# Substitutions in a nanobody against LAMTOR5

The target is Ragulator complex protein LAMTOR5 from Oryzias: MESTLEQHLDDTMKNPGVLGILCTDQQGHNLGCRGSLSDEHGGVVSVLAKQAAALTRDLTDTPTVCLESESGNILVRSHGTITVAVHKMHGEDNGTSWSCVVKK

The starting nanobody, numbered sequentially rather than by an antibody scheme: QVQLVESGGGSVQPGESLRLSCQASGRISDFVSVAWYRQAPGKQRELVARILSDGSTNYGDSAWGRFTISRDNTRNTVYLQMTSLNVEDTAVYYCNGVTPRSSSPFDFAEYWGRGTQVTVSS

The predicted pose of the binder on its target:
Amino acid sequence: MESTLEQHLDDTMKNPGVLGILCTDQQGHNLGCRGSLSDEHGGVVSVLAKQAAALTRDLTDTPTVCLESESGNILVRSHGTITVAVHKMHGEDNGTSWSCVVKK
Amino acid sequence: QVQLVESGGGSVQPGESLRLSCQASGRISDFVSVAWYRQAPGKQRELVARILSDGSTNYGDSAWGRFTISRDNTRNTVYLQMTSLNVEDTAVYYCNGVTPRSSSPFDFAEYWGRGTQVTVSS
């Protein structure tokens, strides 16, 4: 039987253009991952999210970090005690609020 | 709306044991993570223990071999068994639960209990 986390990870991988997902806690512990993101990224992802939150100092709105590169975009966002990173092919816009799209 | 209710706190002497319980109003199996945090006066809230939906566990540094987290899905409850308690373990202990929301991979509902006081004094 697939756990709730496993189903969440699997459902995310079904979104067009998603290459990987990683969920960590605030200390970088890997809570689960799929695809291009793995244990190796947990520490960096959690630290990146913490630094972004400190930069904005917004207690009611959590920043999203978008890392654009030739291999796609990595979106990092915290929600309470959980940090999520999604690796997505660039140029994919599936109409969701969590897509990082540069509009010019 | 899910509620988390802690119980089992109290006053004990150093070296004694306590078992904390966290009962959910919804299904505990729907949580990605259920965790115990604690906050002592003048300190930041810190992770004590976490149990994931697949049963795997993580422990904070403060637990160091003395505490065990477990889950009973039939009772819809997560437990924290604390042994060899000392004065530094005096704190309010909070149950925390996280469930995913379907609106995005980043969207989670996070729930906190009101906490249960643990006091260790000679």

All structures and binding effects here are computed rather than measured, so they may be mistaken.

## Trial 1: F108I

With F108I in CDR3, the nanobody is predicted to bind far more weakly. F108 lies against target H79, I82 and V84, and its backbone hydrogen bonds to H79. The variant cannot be placed reliably, so its contacts are unknown, but a short, branched isoleucine probably cannot cover the same surface as a flat ring.

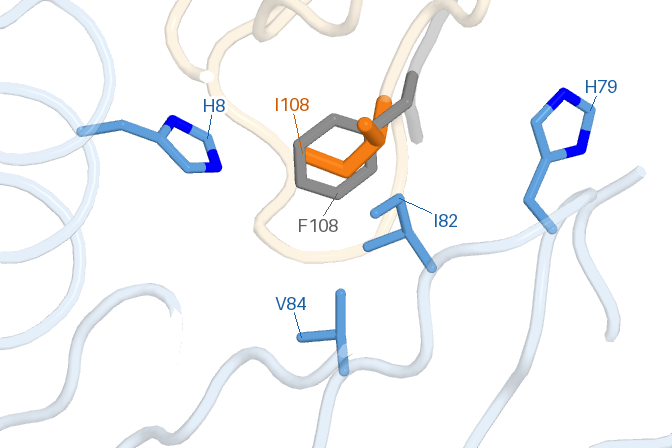
F108I near target H8, H79, I82 and V84, with the old side chain gray, the new one orange and target residues blue. Each close-up shows one of several predicted models, with close polar atoms joined by dashes; the text follows the consensus of the predictions, so the two can differ.

## Trial 2: L52I

L52I in CDR2 makes the modelled interaction stronger and becomes the running best. Both isomers rest on target L31, a natural hydrophobic pairing, while binder S104 loses its packing against target W98. These contacts do not explain the gain.

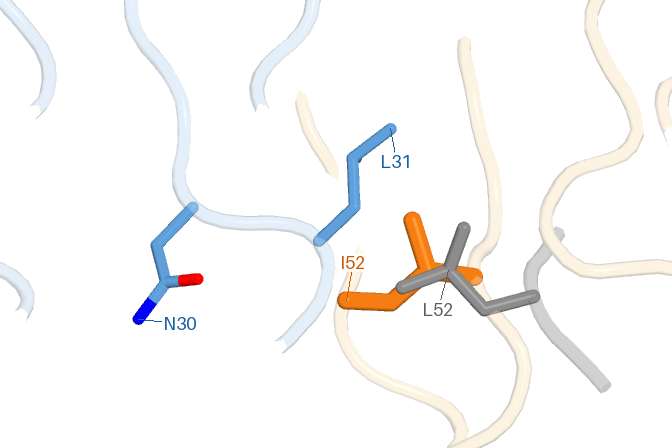
L52I beside target N30 and L31.

## Trial 3: P100R

The CDR3 substitution P100R is expected to give a much weaker binder and is dropped. P100 sits against T4 and H8 on a target helix, and the arginine variant has no dependable binding pose. A long, charged side chain may not fit here, and losing proline may also loosen the loop.

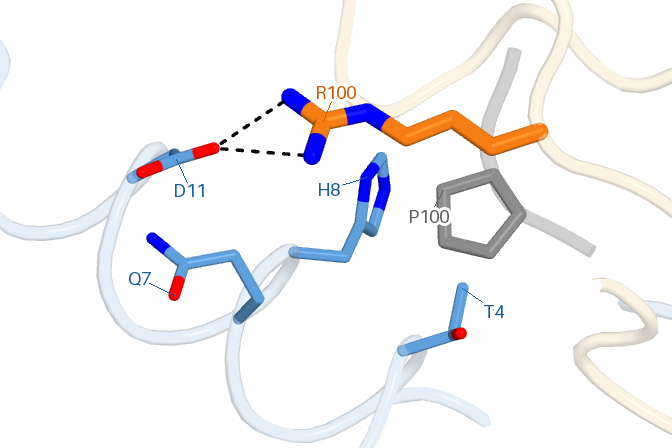
P100R with target T4, Q7, H8 and D11.

## Trial 4: F106W

F106W in CDR3 leaves predicted binding about the same, so it is not kept. Tryptophan retains phenylalanine's contacts with target strand residues L75, R77, V84 and V86, reaches target W98, and hydrogen bonds to the backbone of target V84. The site seems to have room for a larger ring without rewarding it.

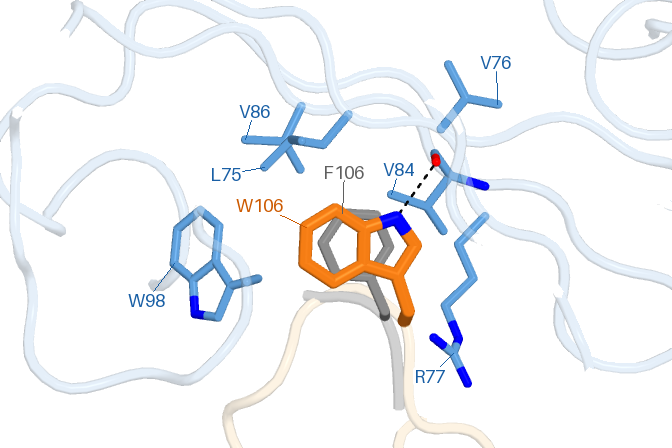
F106W among target L75, R77, V84, V86 and W98.

## Trial 5: S104D

With S104D in CDR3, the design is predicted to bind more tightly, and the substitution joins L52I in the running best. Serine only grazes target H8, whereas aspartate lies against target W98. No salt bridge appears, so the benefit may come from restoring contact with that loop tryptophan.

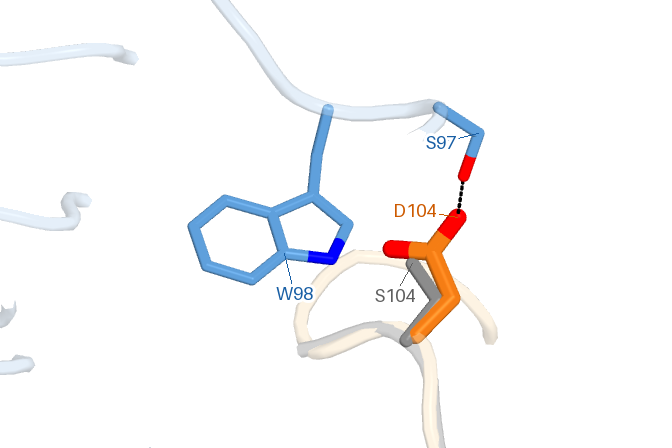
S104D next to target S97 and W98.

## Trial 6: P105H

The modelled interaction gets much weaker with P105H in CDR3, which is discarded. P105 nestles among target T12, V86 and W98 and makes a backbone hydrogen bond to target H8. The variant yields no trustworthy pose. Histidine is larger and more polar, and plausibly disrupts both the fit and the bend in the loop.

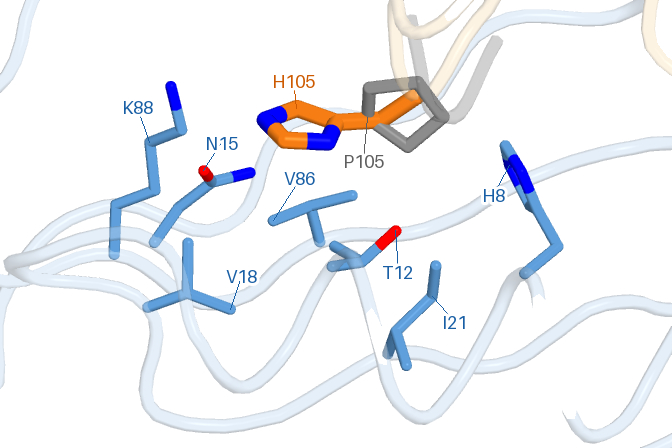
P105H with nearby target residues, including H8, T12, I21 and V86.

## Trial 7: S53N and D104E

Combining S53N in CDR2 with D104E in CDR3 gives what is expected to be a weaker binder, and neither is kept. N53 hydrogen bonds to target S3, which serine only brushes in the running best, and E104 replaces packing against target W98 with a hydrogen bond. Binder F108 gains contact with target H8, but binder P105 loses target V86. The new hydrogen bonds may not make up for lost packing, though neither substitution can be singled out.

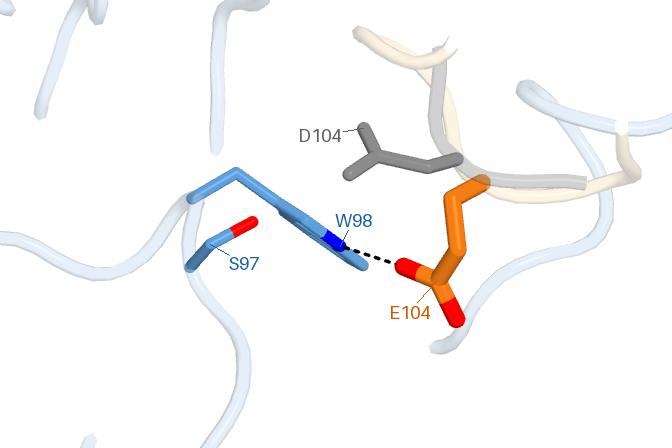
D104E beside target S97 and W98.

## Trial 8: F108L

F108L in CDR3 is predicted to bind far more weakly, so phenylalanine stays. Leucine keeps the backbone hydrogen bond to target H79 and still touches H79 and I82, but no longer reaches V84. Elsewhere, binder S53 gains hydrogen bonds, V32 and R50 lose some packing, and D54 approaches the like-charged target E6. Together with F108I, this suggests that the site needs the ring's reach and shape as well as its hydrophobicity.

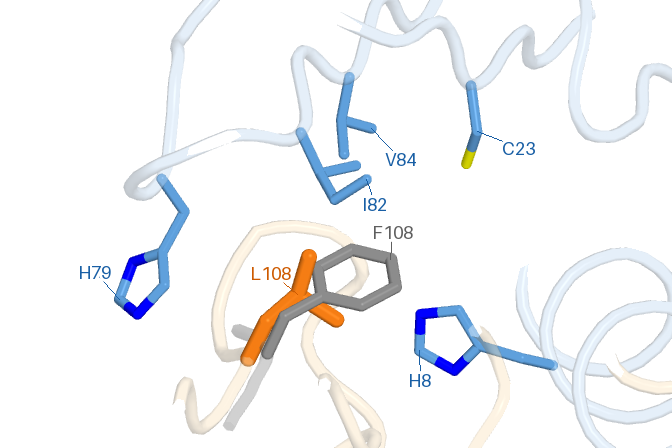
F108L among target H8, C23, H79, I82 and V84.

## Trial 9: V32P and I52L

With V32P in CDR1 and I52L in CDR2, the modelled interaction gets much stronger. This becomes the running best, carrying V32P and S104D with the original leucine back at 52.

V32 touches target L5 and L31, while P32 touches only L5. Position 52 stays on L31, and binder P100 and F108 now also meet L5. Closer hydrophobic packing around that helix residue may explain the gain, perhaps aided by proline stiffening CDR1, but the trial does not separate the two substitutions.

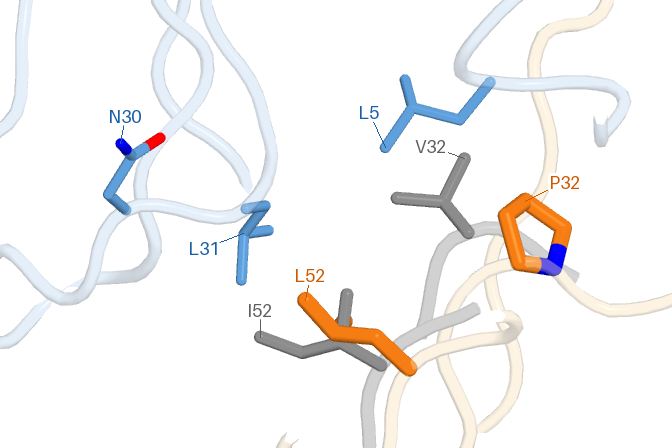
V32P and I52L with target L5, N30 and L31.

## Trial 10: L52T

L52T in CDR2 is expected to make a far weaker binder and is set aside. Leucine sits firmly against target L31, which the shorter, more polar threonine hardly reaches. Binder F108 picks up target H8, and binder E110 loses packing with target T81. The likeliest cost is the lost hydrophobic cover over L31.

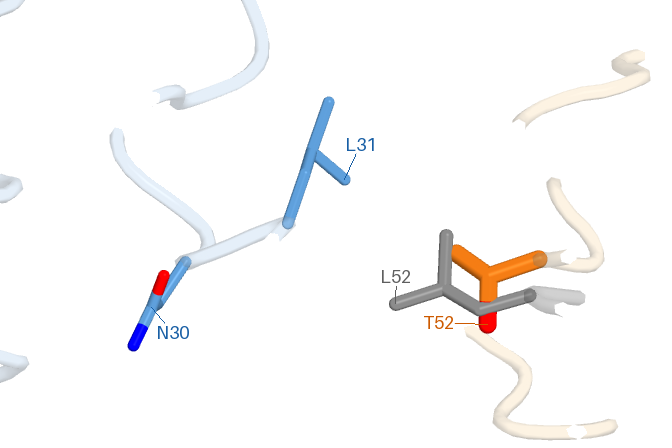
L52T beside target N30 and L31.

## Trial 11: F106Y

Predicted binding is essentially unchanged by F106Y in CDR3, and the running best stands. Tyrosine keeps the contacts with target L75, R77, V84 and V86 and adds a hydrogen bond to the L75 backbone. Binder T99 gains a hydrogen bond to target T4, but binder residues 105 and 106 both lose target W98. As with tryptophan, an aromatic ring appears sufficient, and extra hydrogen bonding brings no net benefit.

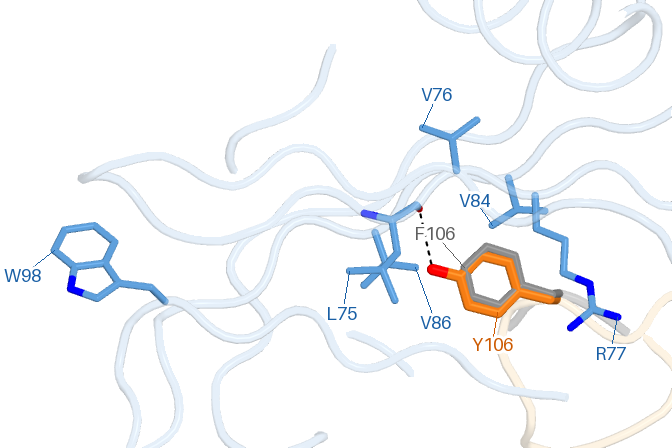
F106Y among target L75, R77, V84, V86 and W98.

## Trial 12: P105V and F108N

The CDR3 pair P105V and F108N is predicted to bind much more weakly and is rejected. It removes the proline lying against target T12, V86 and W98, along with the ring covering target L5, H79, I82 and V84. The resulting pose is too uncertain to interpret. Both positions have been sensitive in other trials, so either change could be responsible.

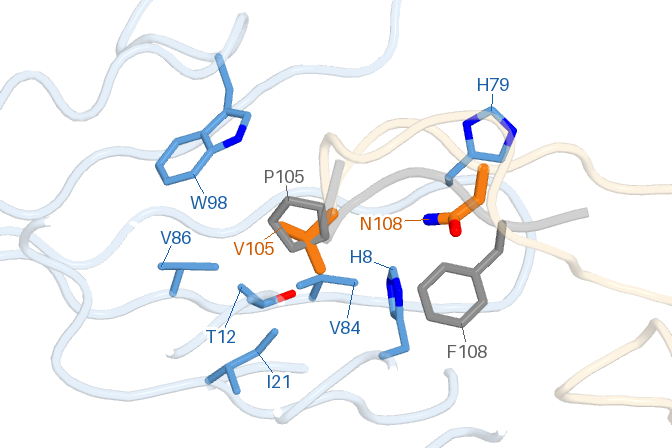
P105V and F108N near target H8, T12, H79, V84, V86 and W98.

## Trial 13: R50L

R50L in CDR2 makes the modelled interaction far weaker, so arginine remains. R50 lies along target D25 and L31 and forms a salt bridge with D25, whereas leucine retains only L31. Binder N96 gains a hydrogen bond to target T81 as binder E110 loses packing there. Leaving D25 without its positive partner is the probable cause.

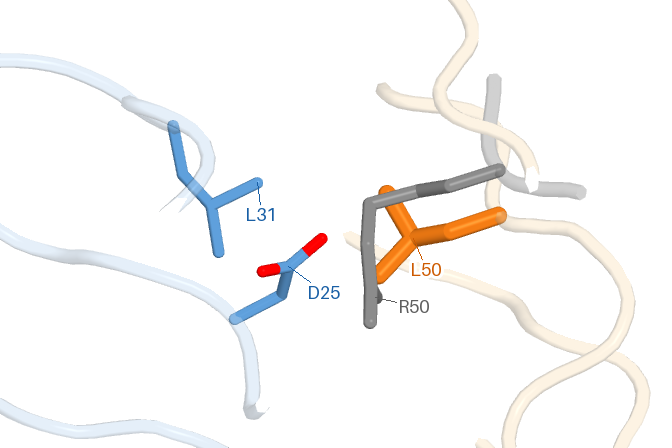
R50L with target D25 and L31.

## Trial 14: S102D

With S102D in CDR3, the nanobody is expected to be a weaker binder, and the change is not adopted. Serine makes only glancing contact with target H8, while D102 hydrogen bonds to it through the binder's backbone. The contacts do not account for the loss, although a negative charge so close to binder D104 might be unfavorable.

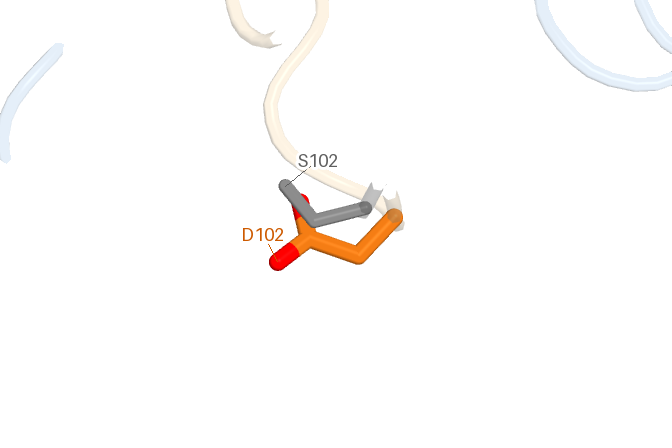
S102D, with no target residue close enough to be drawn.

## Trial 15: L52F and F108T

Predicted binding becomes far weaker with L52F in CDR2 plus F108T in CDR3, and both are dropped. The original side chains cover target L31 and the patch around target L5, H79, I82 and V84, respectively. No reliable complex emerges for the variant. Losing the ring at 108 could be enough, given the earlier results, so phenylalanine at 52 cannot be judged separately.

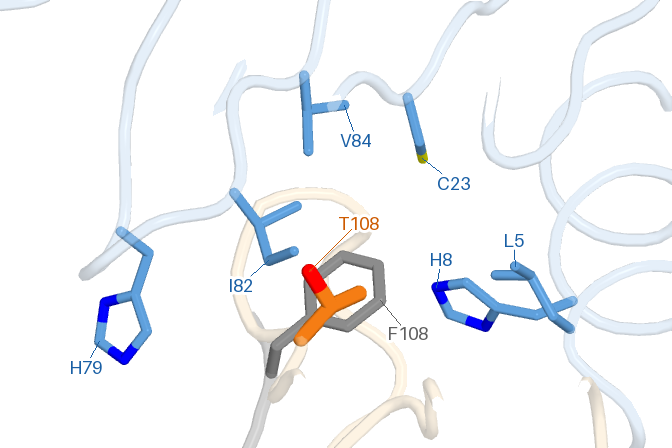
F108T near target L5, H8, C23, H79, I82 and V84.

## Trial 16: V98E

V98E in CDR3 is predicted to bind much more weakly and is not retained. Valine rests against target I82. Glutamate keeps that contact and hydrogen bonds to the side chain and backbone of target T81, but binder E110 loses those same bonds and its packing there. The new glutamate apparently displaces an existing partner while putting a charge beside a hydrophobic residue.

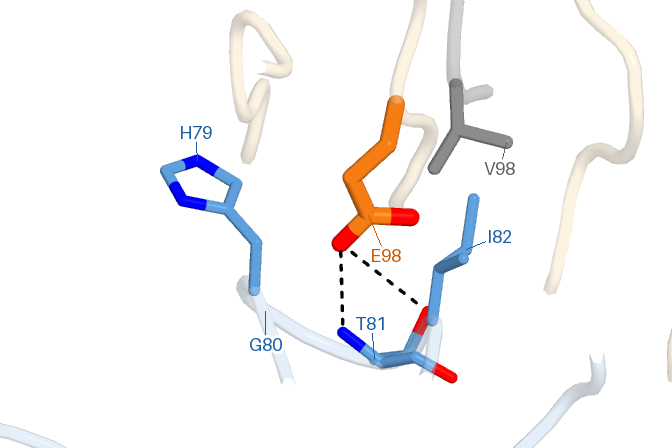
V98E beside target H79, G80, T81 and I82.

## Trial 17: L52V

The modelled interaction gets weaker with L52V in CDR2, so leucine stays. Valine still contacts target L31. Farther away, binder F108 gains target H8, while P105 and F106 lose target W98. The penalty is smaller than with the similarly sized threonine, suggesting that both hydrophobicity and length matter at 52.

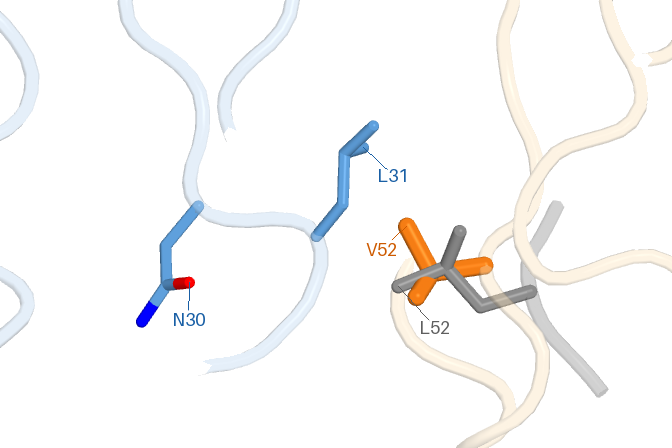
L52V beside target N30 and L31.

## Trial 18: V98T

V98T in CDR3 is predicted to bind about as tightly as the running best and is not carried forward. Threonine touches target I82 as valine does, though binder E110 loses some packing against target T81. Considered alongside V98E, this suggests that a small, uncharged side chain suffices even if it is polar.

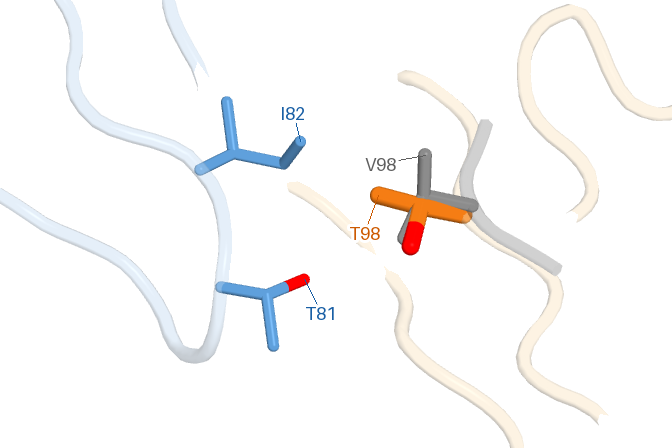
V98T with target T81 and I82.

## The final design

The overall best comes from trial 9. It differs from the start by V32P and S104D, has a confidently modelled interface, and is predicted to bind far more tightly.

Final sequence: QVQLVESGGGSVQPGESLRLSCQASGRISDFPSVAWYRQAPGKQRELVARILSDGSTNYGDSAWGRFTISRDNTRNTVYLQMTSLNVEDTAVYYCNGVTPRSSDPFDFAEYWGRGTQVTVSS

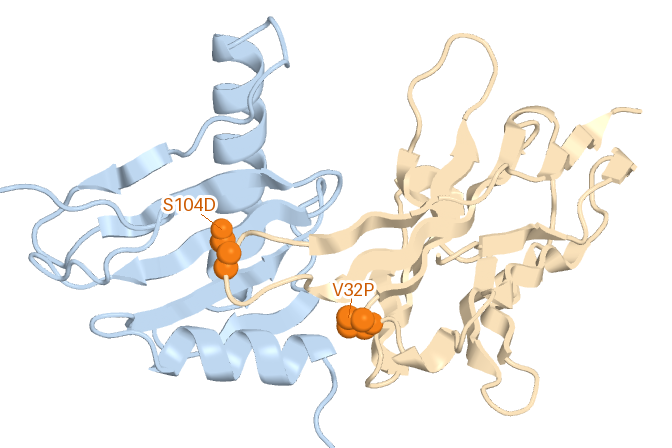
The whole final complex, with the target pale blue, the binder pale orange and the side chains that differ from the start as orange spheres.

## What this target wants from a binder

The predictions favor a CDR3 that spreads rings across the target's helix and strand surface. That means phenylalanine at binder 108 against target L5, H79, I82 and V84, and an aromatic at 106 over target L75, R77, V84 and V86, where F, Y and W fare alike. They also favor keeping binder P100 and P105 against the helix, aspartate at 104 beside target W98, and a small, uncharged residue at 98 that leaves target T81 to binder E110.

Outside CDR3, the models favor binder R50 paired with target D25, and leucine or isoleucine at 52 covering target L31. The best predicted combination has L52 together with P32, which sits against target L5.

The changes to avoid, by these predictions, are aliphatic replacements for F108, bulky polar replacements for the CDR3 prolines, shorter side chains at 52, loss of the R50 salt bridge, and acidic residues at 98 or 102. Added hydrogen bonds repeatedly fail to improve modelled binding, so preserving the existing packing and charge pairing comes first.